Client: The target is a response regulator receiver protein from Desulfovibrionaceae, possibly just one domain of it. Its sequence: MKTVLLVDDEENLRFALSSWLTGQGLSVLTAASGEEALEIVRGDPAVAVAVLDVNMPGLNGIETLAALKALRPELESIIVTGYPTVEYALEGQRLGASEYLSKPCDIHLLLEVVRKALSRAAQKPRWSNGPNDATGPVEAR

The starting binder is an antibody Fv, numbered sequentially along each chain: VH: EVQLVESGGGLVQPGGSLRLSCAASGFTLSDSQMHWVRQAPGKGLEWVAVIQPLNSYTAYADSVKGRFTISADTSKNTAYLQMNSLRAEDTAVYYCARFGVPYSGREYYWGQGTLVTVSS VL: DIQMTQSPSSLSASVGDRVTITCRASQDIVILVAWYQQKPGKAPKLLIYSASNLQSGVPSRFSGSGSGTDFTLTISSLQPEDFATYYCQQRFSSLLTFGQGTKVEIK

Folding the sequences together gives this model.
């Protein structure tokens, strides 16, 4: 039911990870860029977890995370990068990323982290209001 | 300390060529997104080009596509803008810039610019 | 091509006035806008990133707001040192674009 969005500009890695996660029983969508990821999340309420590569052309993964959180504050996020910096890790944490993983990452660790994020997302009530709506959630939080 | 120092500007005739340099220090250029932005005298800011060496990514504004080439030498931590077939409308101060988005608060850095004048 | 339409092109205001500059994007860019201040002969200086985040070292009289297509830079109480030209910039596309600029003159 809940979908994982895998965001990475490297086509071969994106395809390989998507195929492997799907084979593990996950619902997976992919995006090749931050811009594409934003459009997918805007149009698909089932996306609950985003796995974001940091070093992408155009929007990087931290920029993408900031914009994704503006669109969907409840979105679970996992940052993955081959070129980690302390600065990126700190900003990802401030933006509410659940995990910050190095590439090449252990694919079993990635699966574990994604499954935990999906579990957290399943416990969250869906908000029915915007800034001008009635007070509070329609369902329990 | 992060610094960006542009050089290579000057006076050139229409149809001529120049190569601008942007020497970076205080960060590794190979994992950065580096931009050139120009400003004609008395005018606004115009984005010119970007390079991201890690991804082998480049892009150009339509006004310079086919005439300008952005490149980087990561061993020298330096980005370049090769400008060919220069026109009078290319006259501007050229800034190099590193643009980031919020992490640790600061990934936006600008050089002080180098003037390119294209005139007979 | 994301066009950034900035208004007004210029304005004059007194010290202490509240100043508002607007920027409209030609498509939805979520919050991916930055605001810069530029003084004559100097490189631009970042004021606001991601629509509403104040850059460190920038006075709190500067603020940004908006999402989607409409964005605003506000100076709550204009000071003499705020004489400058202000630019918005979209960051949604890798083909970056700037607004045309707003020149703010202090009387």
């Amino acid at each position: 039911m809940k979908t994982v969005l895998l965001v990475d500009d490297e086509e071969n890695l994106r395809f390989a990870l998507s195929s492997w996660l799907t084979g593990q029983g996950l619902s997976v969508l992919t995006a090749a860029s931050g811009e594409e990821a934003l459009e997918i999340v805007r149009g698909d309420p089932a996306v609950a977890v985003a796995v974001l590569d940091v070093n992408m052309p155009g929007l990087n993964g931290i920029e993408t995370l900031a914009a994704l959180k503006a669109l969907r504050p409840e979105l679970e996020s996992i940052i993955v990068t081959g070129y980690p910096t302390v600065e990126y890790a700190l900003e990802g944490q401030r933006l509410g990323a659940s995990e910050y993983l190095s590439k090449p990452c252990d694919i079993h660790l990635l699966l574990e982290v994604v499954r935990k994020a999906l579990s957290r997302a399943a416990q969250k009530p869906r908000w029915s209001n915007g800034p001008n709506d009635a007070t509070g959630p329609v369902e329990a939080r | 300390e992060v610094q960006l120092v542009e050089s290579g500007g000057g006076l050139v005739q229409p149809g001529g060529s120049l190569r601008l340099s942007c020497a970076a220090s205080g960060f590794t250029l190979s994992d950065s997104q580096m931009h050139w932005v120009r400003q004609a005298p008395g005018k606004g800011l115009e984005w010119v080009a970007v390079i991201q060496p890690l991804n082998s990514y480049t892009a150009y504004a339509d006004s310079v596509k086919g005439r300008f080439t952005i490149s980087a030498d990561t061993s020298k931590n330096t980005a370049y803008l090769q400008m060919n077939s220069l026109r009078a409308e290319d006259t501007a101060v050229y800034y190099c810039a590193r643009f980031g988005v919020p992490y640790s608060g600061r990934e936006y850095y600008w050089g002080q610019g180098t003037l390119v004048t294209v005139s007979s | 091509d994301i066009q950034m339409t900035q208004s007004p092109s210029s304005l004059s205001a007194s010290v202490g006035d509240r100043v508002t500059i607007t920027c409209r994007a030609s498509q939805d860019i979520v919050i991916l806008v930055a605001w810069y201040q530029q003084k004559p002969g100097k490189a631009p200086k970042l004021l606001i990133y991601s629509a509403s985040n104040l850059q460190s070292g920038v006075p709190s009289r500067f603020s940004g707001s908006g999402s989607g297509t409409d964005f605003t830079l506000t100076i709550s109480s204009l000071q003499p040192e705020d004489f400058a030209t202000y630019y918005c910039q979209q960051r949604f596309s890798s083909l970056l674009t700037f607004g045309q600029g707003t020149k703010v003159e202090i009387k």

Where does it sit?

Consultant: The heavy chain covers the target's N55 to G58 loop and reaches Y83 and Y88. The light chain lies against helices carrying target E35, L38, R42, E63 and A67. All structures and binding outcomes here are computed predictions, not measurements.

Client: Light-chain R91 forms a salt bridge with target E63. What about R to K at position 91?

Consultant: It is predicted to be harmless, with no real gain, so the baseline stays. Lysine keeps the bridge, suggesting either positive side chain serves.

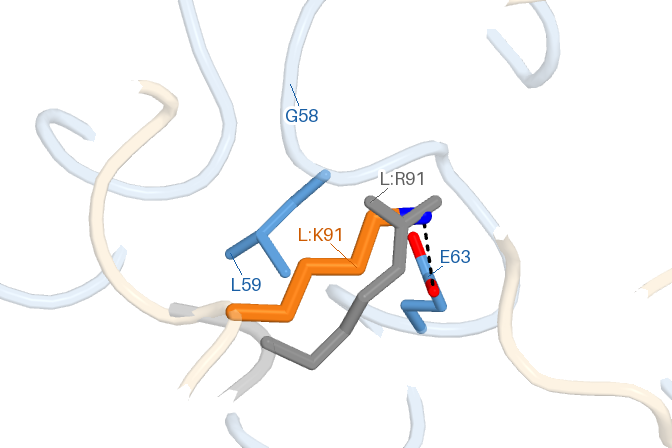
Light-chain R to K at position 91 near target L59 and E63, with the old side chain gray, the new orange and target residues blue. Here and below, any dashes link polar atoms that lie close in one sampled model; a bond that most other predictions lack is treated as absent in the text.

Client: Heavy-chain Y103 rests against target I62, E87, Y88 and E91. And Y to F at position 103?

Consultant: That is predicted to diminish binding. Phenylalanine retains only the I62 contact, so the hydroxyl may help position the ring among polar neighbors.

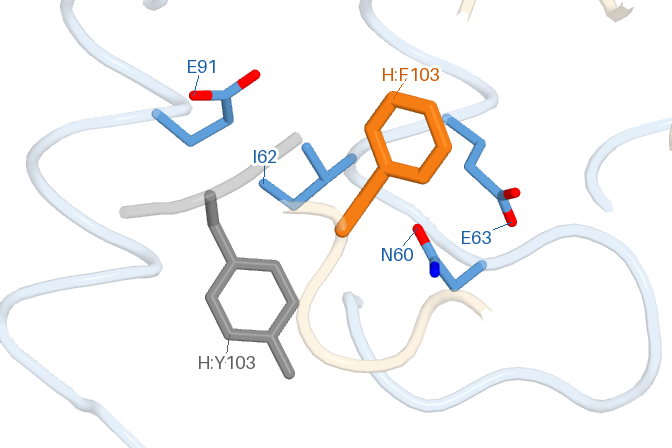
Heavy-chain Y to F at position 103, with target I62 and E91.

Client: Heavy-chain S104 has no consistent target contact. What does S to P at position 104 do?

Consultant: It is predicted to be harmful. Proline meets target E87 and contacts appear elsewhere, but heavy-chain N55 loses its hydrogen bond to the target N55 backbone. Proline's rigidity may reshape the binder's loop.

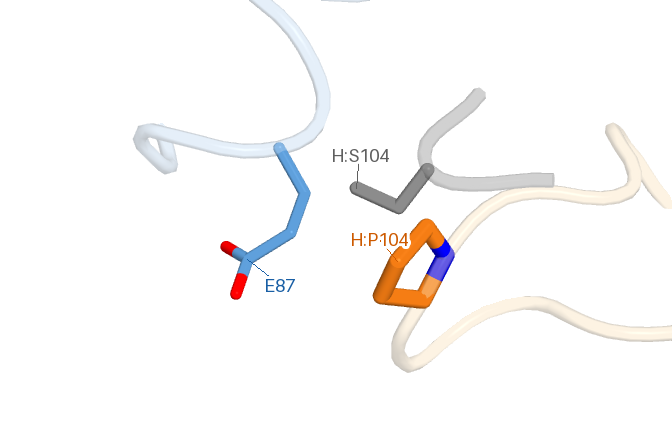
Heavy-chain S to P at position 104, with target E87.

Client: Heavy-chain Q33 hydrogen-bonds to the target G58 backbone. How about Q to S at position 33?

Consultant: It is predicted to destabilize the complex greatly. No reliable bound arrangement emerges; serine is probably too short to reach that backbone.

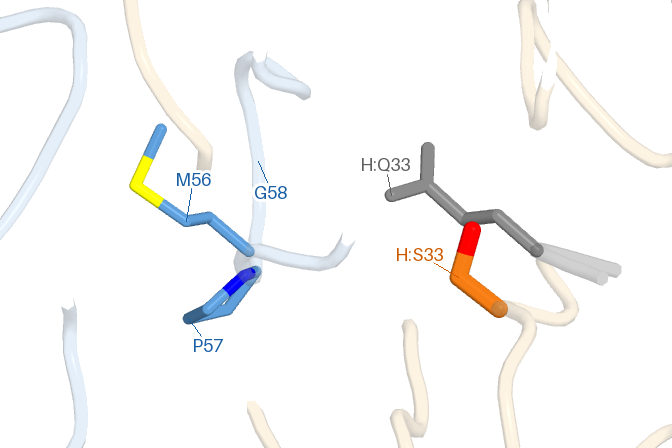
Heavy-chain Q to S at position 33, with target M56, P57 and G58.

Client: Heavy-chain L54 touches target N55 and Y83. And L to F at position 54?

Consultant: This edit is predicted to diminish binding. The ring keeps both partners, but neighboring heavy-chain N55 loses contact with target P57 and its bond to the target N55 backbone, perhaps displaced by the extra bulk.

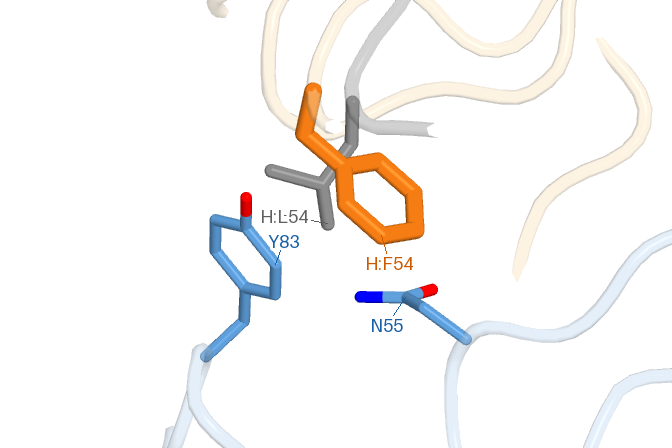
Heavy-chain L to F at position 54, with target N55 and Y83.

Client: Light-chain L32 sits against target L59 and A67. What about L to M at position 32?

Consultant: It is predicted to be harmful. Methionine keeps those contacts and adds target E63, while heavy-chain N55 leaves target P57. The contacts don't clearly explain the result.

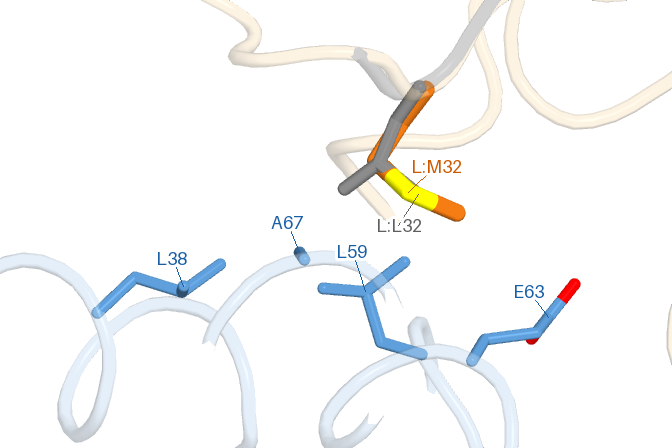
Light-chain L to M at position 32, with target L59, E63 and A67.

Client: Heavy-chain V101 only grazes target N60. How does the candidate with V to N at position 101 fare?

Consultant: The edit is predicted to boost binding, and this candidate becomes the baseline. Asparagine hydrogen-bonds to target Y88, which valine's side chain cannot do. The heavy chain also resettles: its D31 backbone bonds to target N55, and its Q33 gains target P57 and the M56 backbone. Heavy-chain Q52 gives up that backbone, and heavy-chain L54 loses its packing. The benefit plausibly comes from this whole rearranged network.

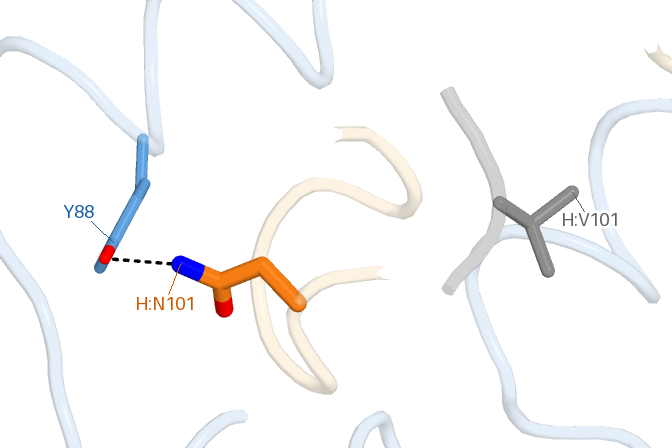
Heavy-chain V to N at position 101, with target Y88.

Client: Heavy-chain Y103 now touches target V54, N55, Y83 and Y88, hydrogen-bonding to that N55. What does Y to F at position 103 do here?

Consultant: It is predicted to be very harmful. The ring shifts to target I62 and E91, and heavy-chain D31 and Q33 lose contacts with the target loop. The hydroxyl likely anchors the ring and supports its neighbors.

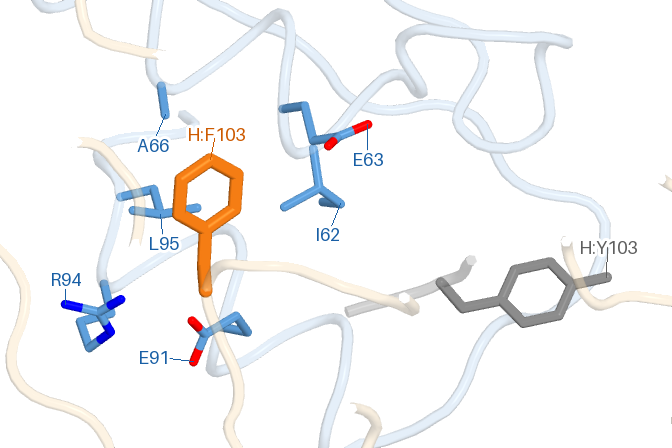
Heavy-chain Y to F at position 103, with target I62, E91 and R94.

Client: Heavy-chain P102 lightly brushes target V54, N55 and N60. And P to F at position 102?

Consultant: That is predicted to destabilize the complex severely, leaving no dependable placement to inspect. Proline may hold the loop's shape, or the larger ring may not fit.

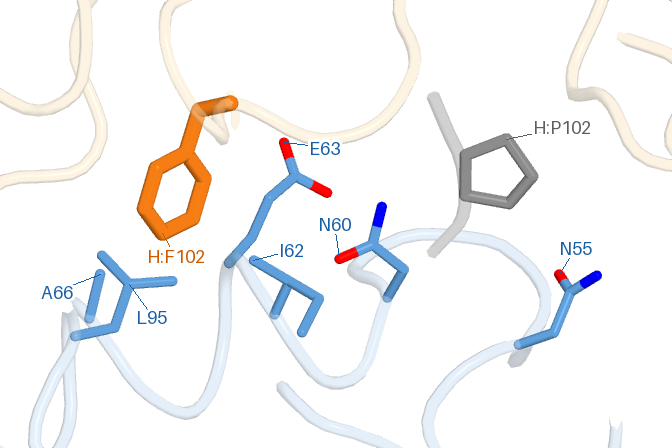
Heavy-chain P to F at position 102, overlaid on the baseline's pose, with target N55, N60 and I62.

Client: Light-chain R91 still pairs with target E63. What about R to W at position 91?

Consultant: It is predicted to diminish binding sharply, and the binder's position becomes uncertain. Unlike arginine or lysine, bulky, neutral tryptophan cannot make the salt bridge, which is the likely problem.

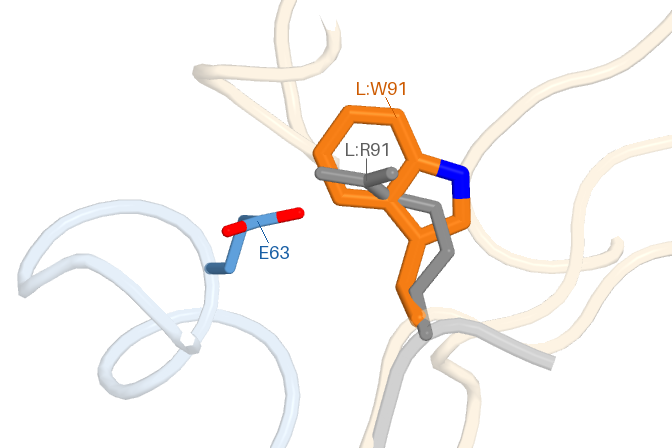
Light-chain R to W at position 91, overlaid on the baseline's pose, with target E63.

Client: Heavy-chain N55 now only skims target D9 and P57. How about N to L at position 55?

Consultant: This edit is predicted to be strongly harmful. Leucine settles against target M56 and P57, but the heavy-chain D31 backbone loses its bond to target N55. A hydrophobic group near acidic target D9 may upset the polar network.

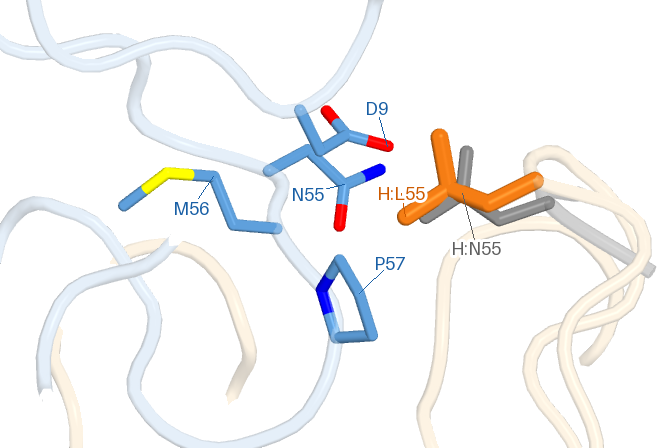
Heavy-chain N to L at position 55, with target D9, N55, M56 and P57.

Client: Heavy-chain Q33 now bonds to the target's backbone at M56 and G58 and lies against P57 and G58. And Q to Y at position 33?

Consultant: It is predicted to destabilize the complex greatly, with no trustworthy docking. Taken with serine, this suggests the position needs glutamine's particular reach and its amide, which both donates and accepts hydrogen bonds.

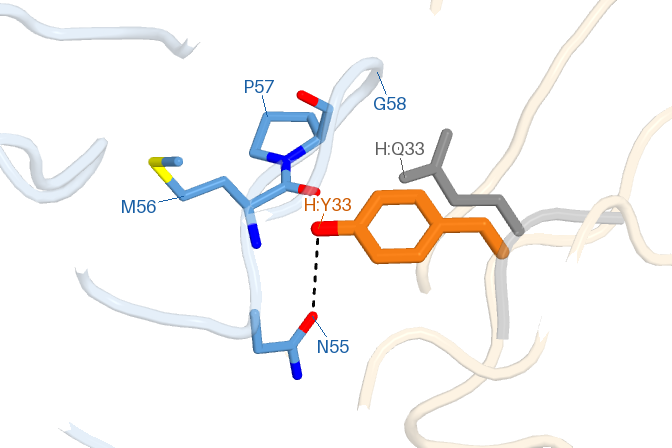
Heavy-chain Q to Y at position 33, with target M56, P57 and G58.

Client: Heavy-chain S104 now touches target Y88. What does S to P at position 104 do on this baseline?

Consultant: It is predicted to diminish binding greatly. Proline scarcely reaches target E87 and Y88. Heavy-chain N101 loses its bond to target Y88, heavy-chain Q52 its bond to target N55, and heavy-chain Q33 its packing against target G58. Again, proline probably distorts the loop.

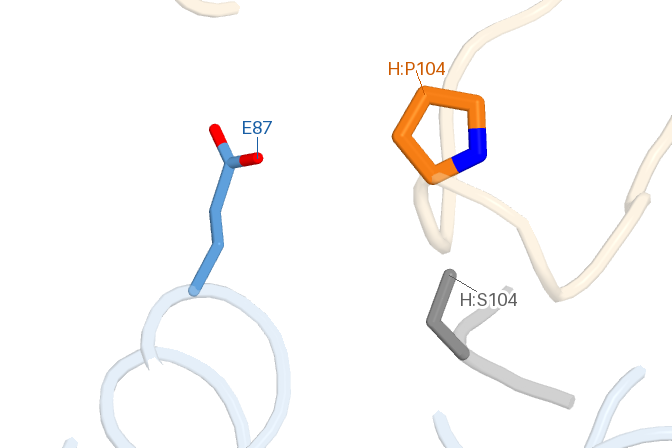
Heavy-chain S to P at position 104, with target E87.

Client: Light-chain F92 rests on target E35 and L38. How does the candidate with F to Y at position 92 fare?

Consultant: The edit is predicted to stabilize the complex, and joins heavy-chain N101 in the baseline. Tyrosine keeps the packing and adds hydrogen bonds to target E39 and R42, while heavy-chain R106 gains a salt bridge with target E91. The hydroxyl seems well suited to the charged rim of this patch.

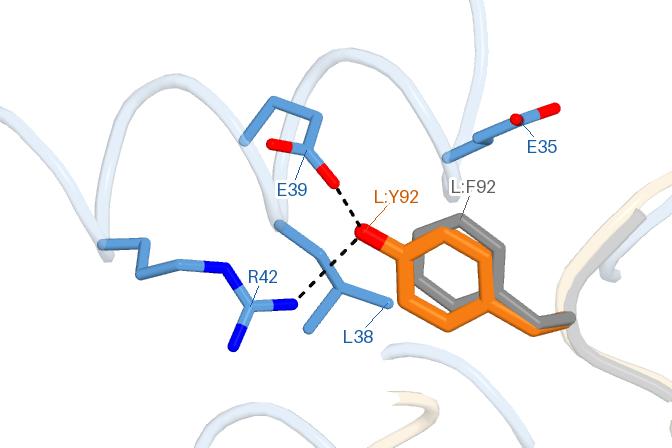
Light-chain F to Y at position 92, with target E35, L38, E39 and R42.

Client: Light-chain D28 forms a salt bridge with target R42. What about D to A at position 28?

Consultant: It is predicted to be very harmful, and no convincing bound arrangement remains. Alanine removes the negative charge, so that pairing is probably an important anchor.

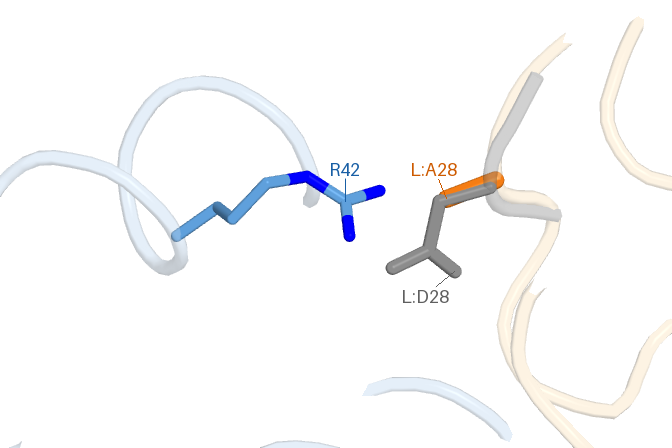
Light-chain D to A at position 28, overlaid on the baseline's pose, with target R42.

Client: Light-chain V30 touches target A67. And V to M at position 30?

Consultant: That is predicted to diminish binding severely. The binder cannot be placed reliably; methionine may be too long for such a close approach to the helix.

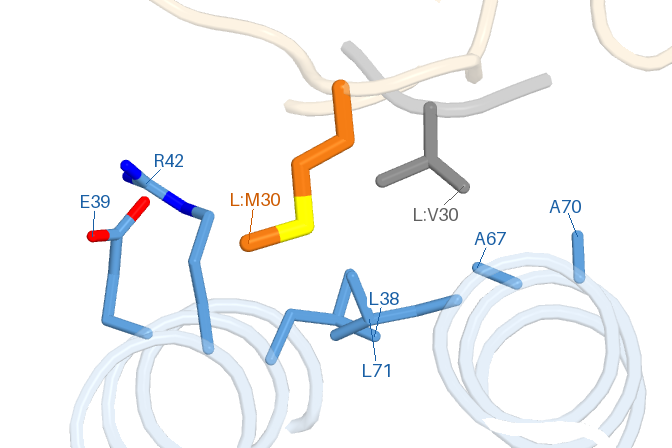
Light-chain V to M at position 30, with target L38, A67, A70 and L71.

Client: Which candidate is best overall?

Consultant: The one combining heavy-chain V to N at position 101 with light-chain F to Y at position 92. It is predicted to bind far better than the starting design, with a confidently modelled interface. Its sequence: VH: EVQLVESGGGLVQPGGSLRLSCAASGFTLSDSQMHWVRQAPGKGLEWVAVIQPLNSYTAYADSVKGRFTISADTSKNTAYLQMNSLRAEDTAVYYCARFGNPYSGREYYWGQGTLVTVSS VL: DIQMTQSPSSLSASVGDRVTITCRASQDIVILVAWYQQKPGKAPKLLIYSASNLQSGVPSRFSGSGSGTDFTLTISSLQPEDFATYYCQQRYSSLLTFGQGTKVEIK

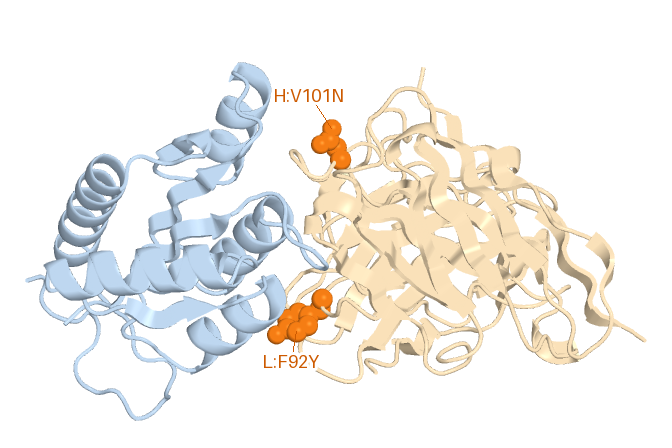
The whole final complex, with the target pale blue, the binder pale orange and side chains that differ from the start as orange spheres.

Client: So what does this target want from a binder?

Consultant: On the heavy chain, the predictions favor precise hydrogen bonding: Q33's amide for the target's M56 and G58 backbone, N101's amide for target Y88, and Y103's hydroxyl for target N55. They also favor keeping heavy-chain N55 polar and retaining P102 and S104.

On the light chain, they favor negative D28 opposite target R42, a positive residue at 91 opposite target E63, and Y92 for both packing and hydrogen bonds. Aliphatic V30, I31 and L32 cover the patch around target A67.

They disfavor removing those charges or polar groups, proline at heavy-chain 104, aromatic replacements at heavy-chain 33, 54 and 102, and methionine at light-chain 30 or 32. Extra packing alone is a poor guide: both edits predicted to be helpful add hydrogen bonds with little change in size.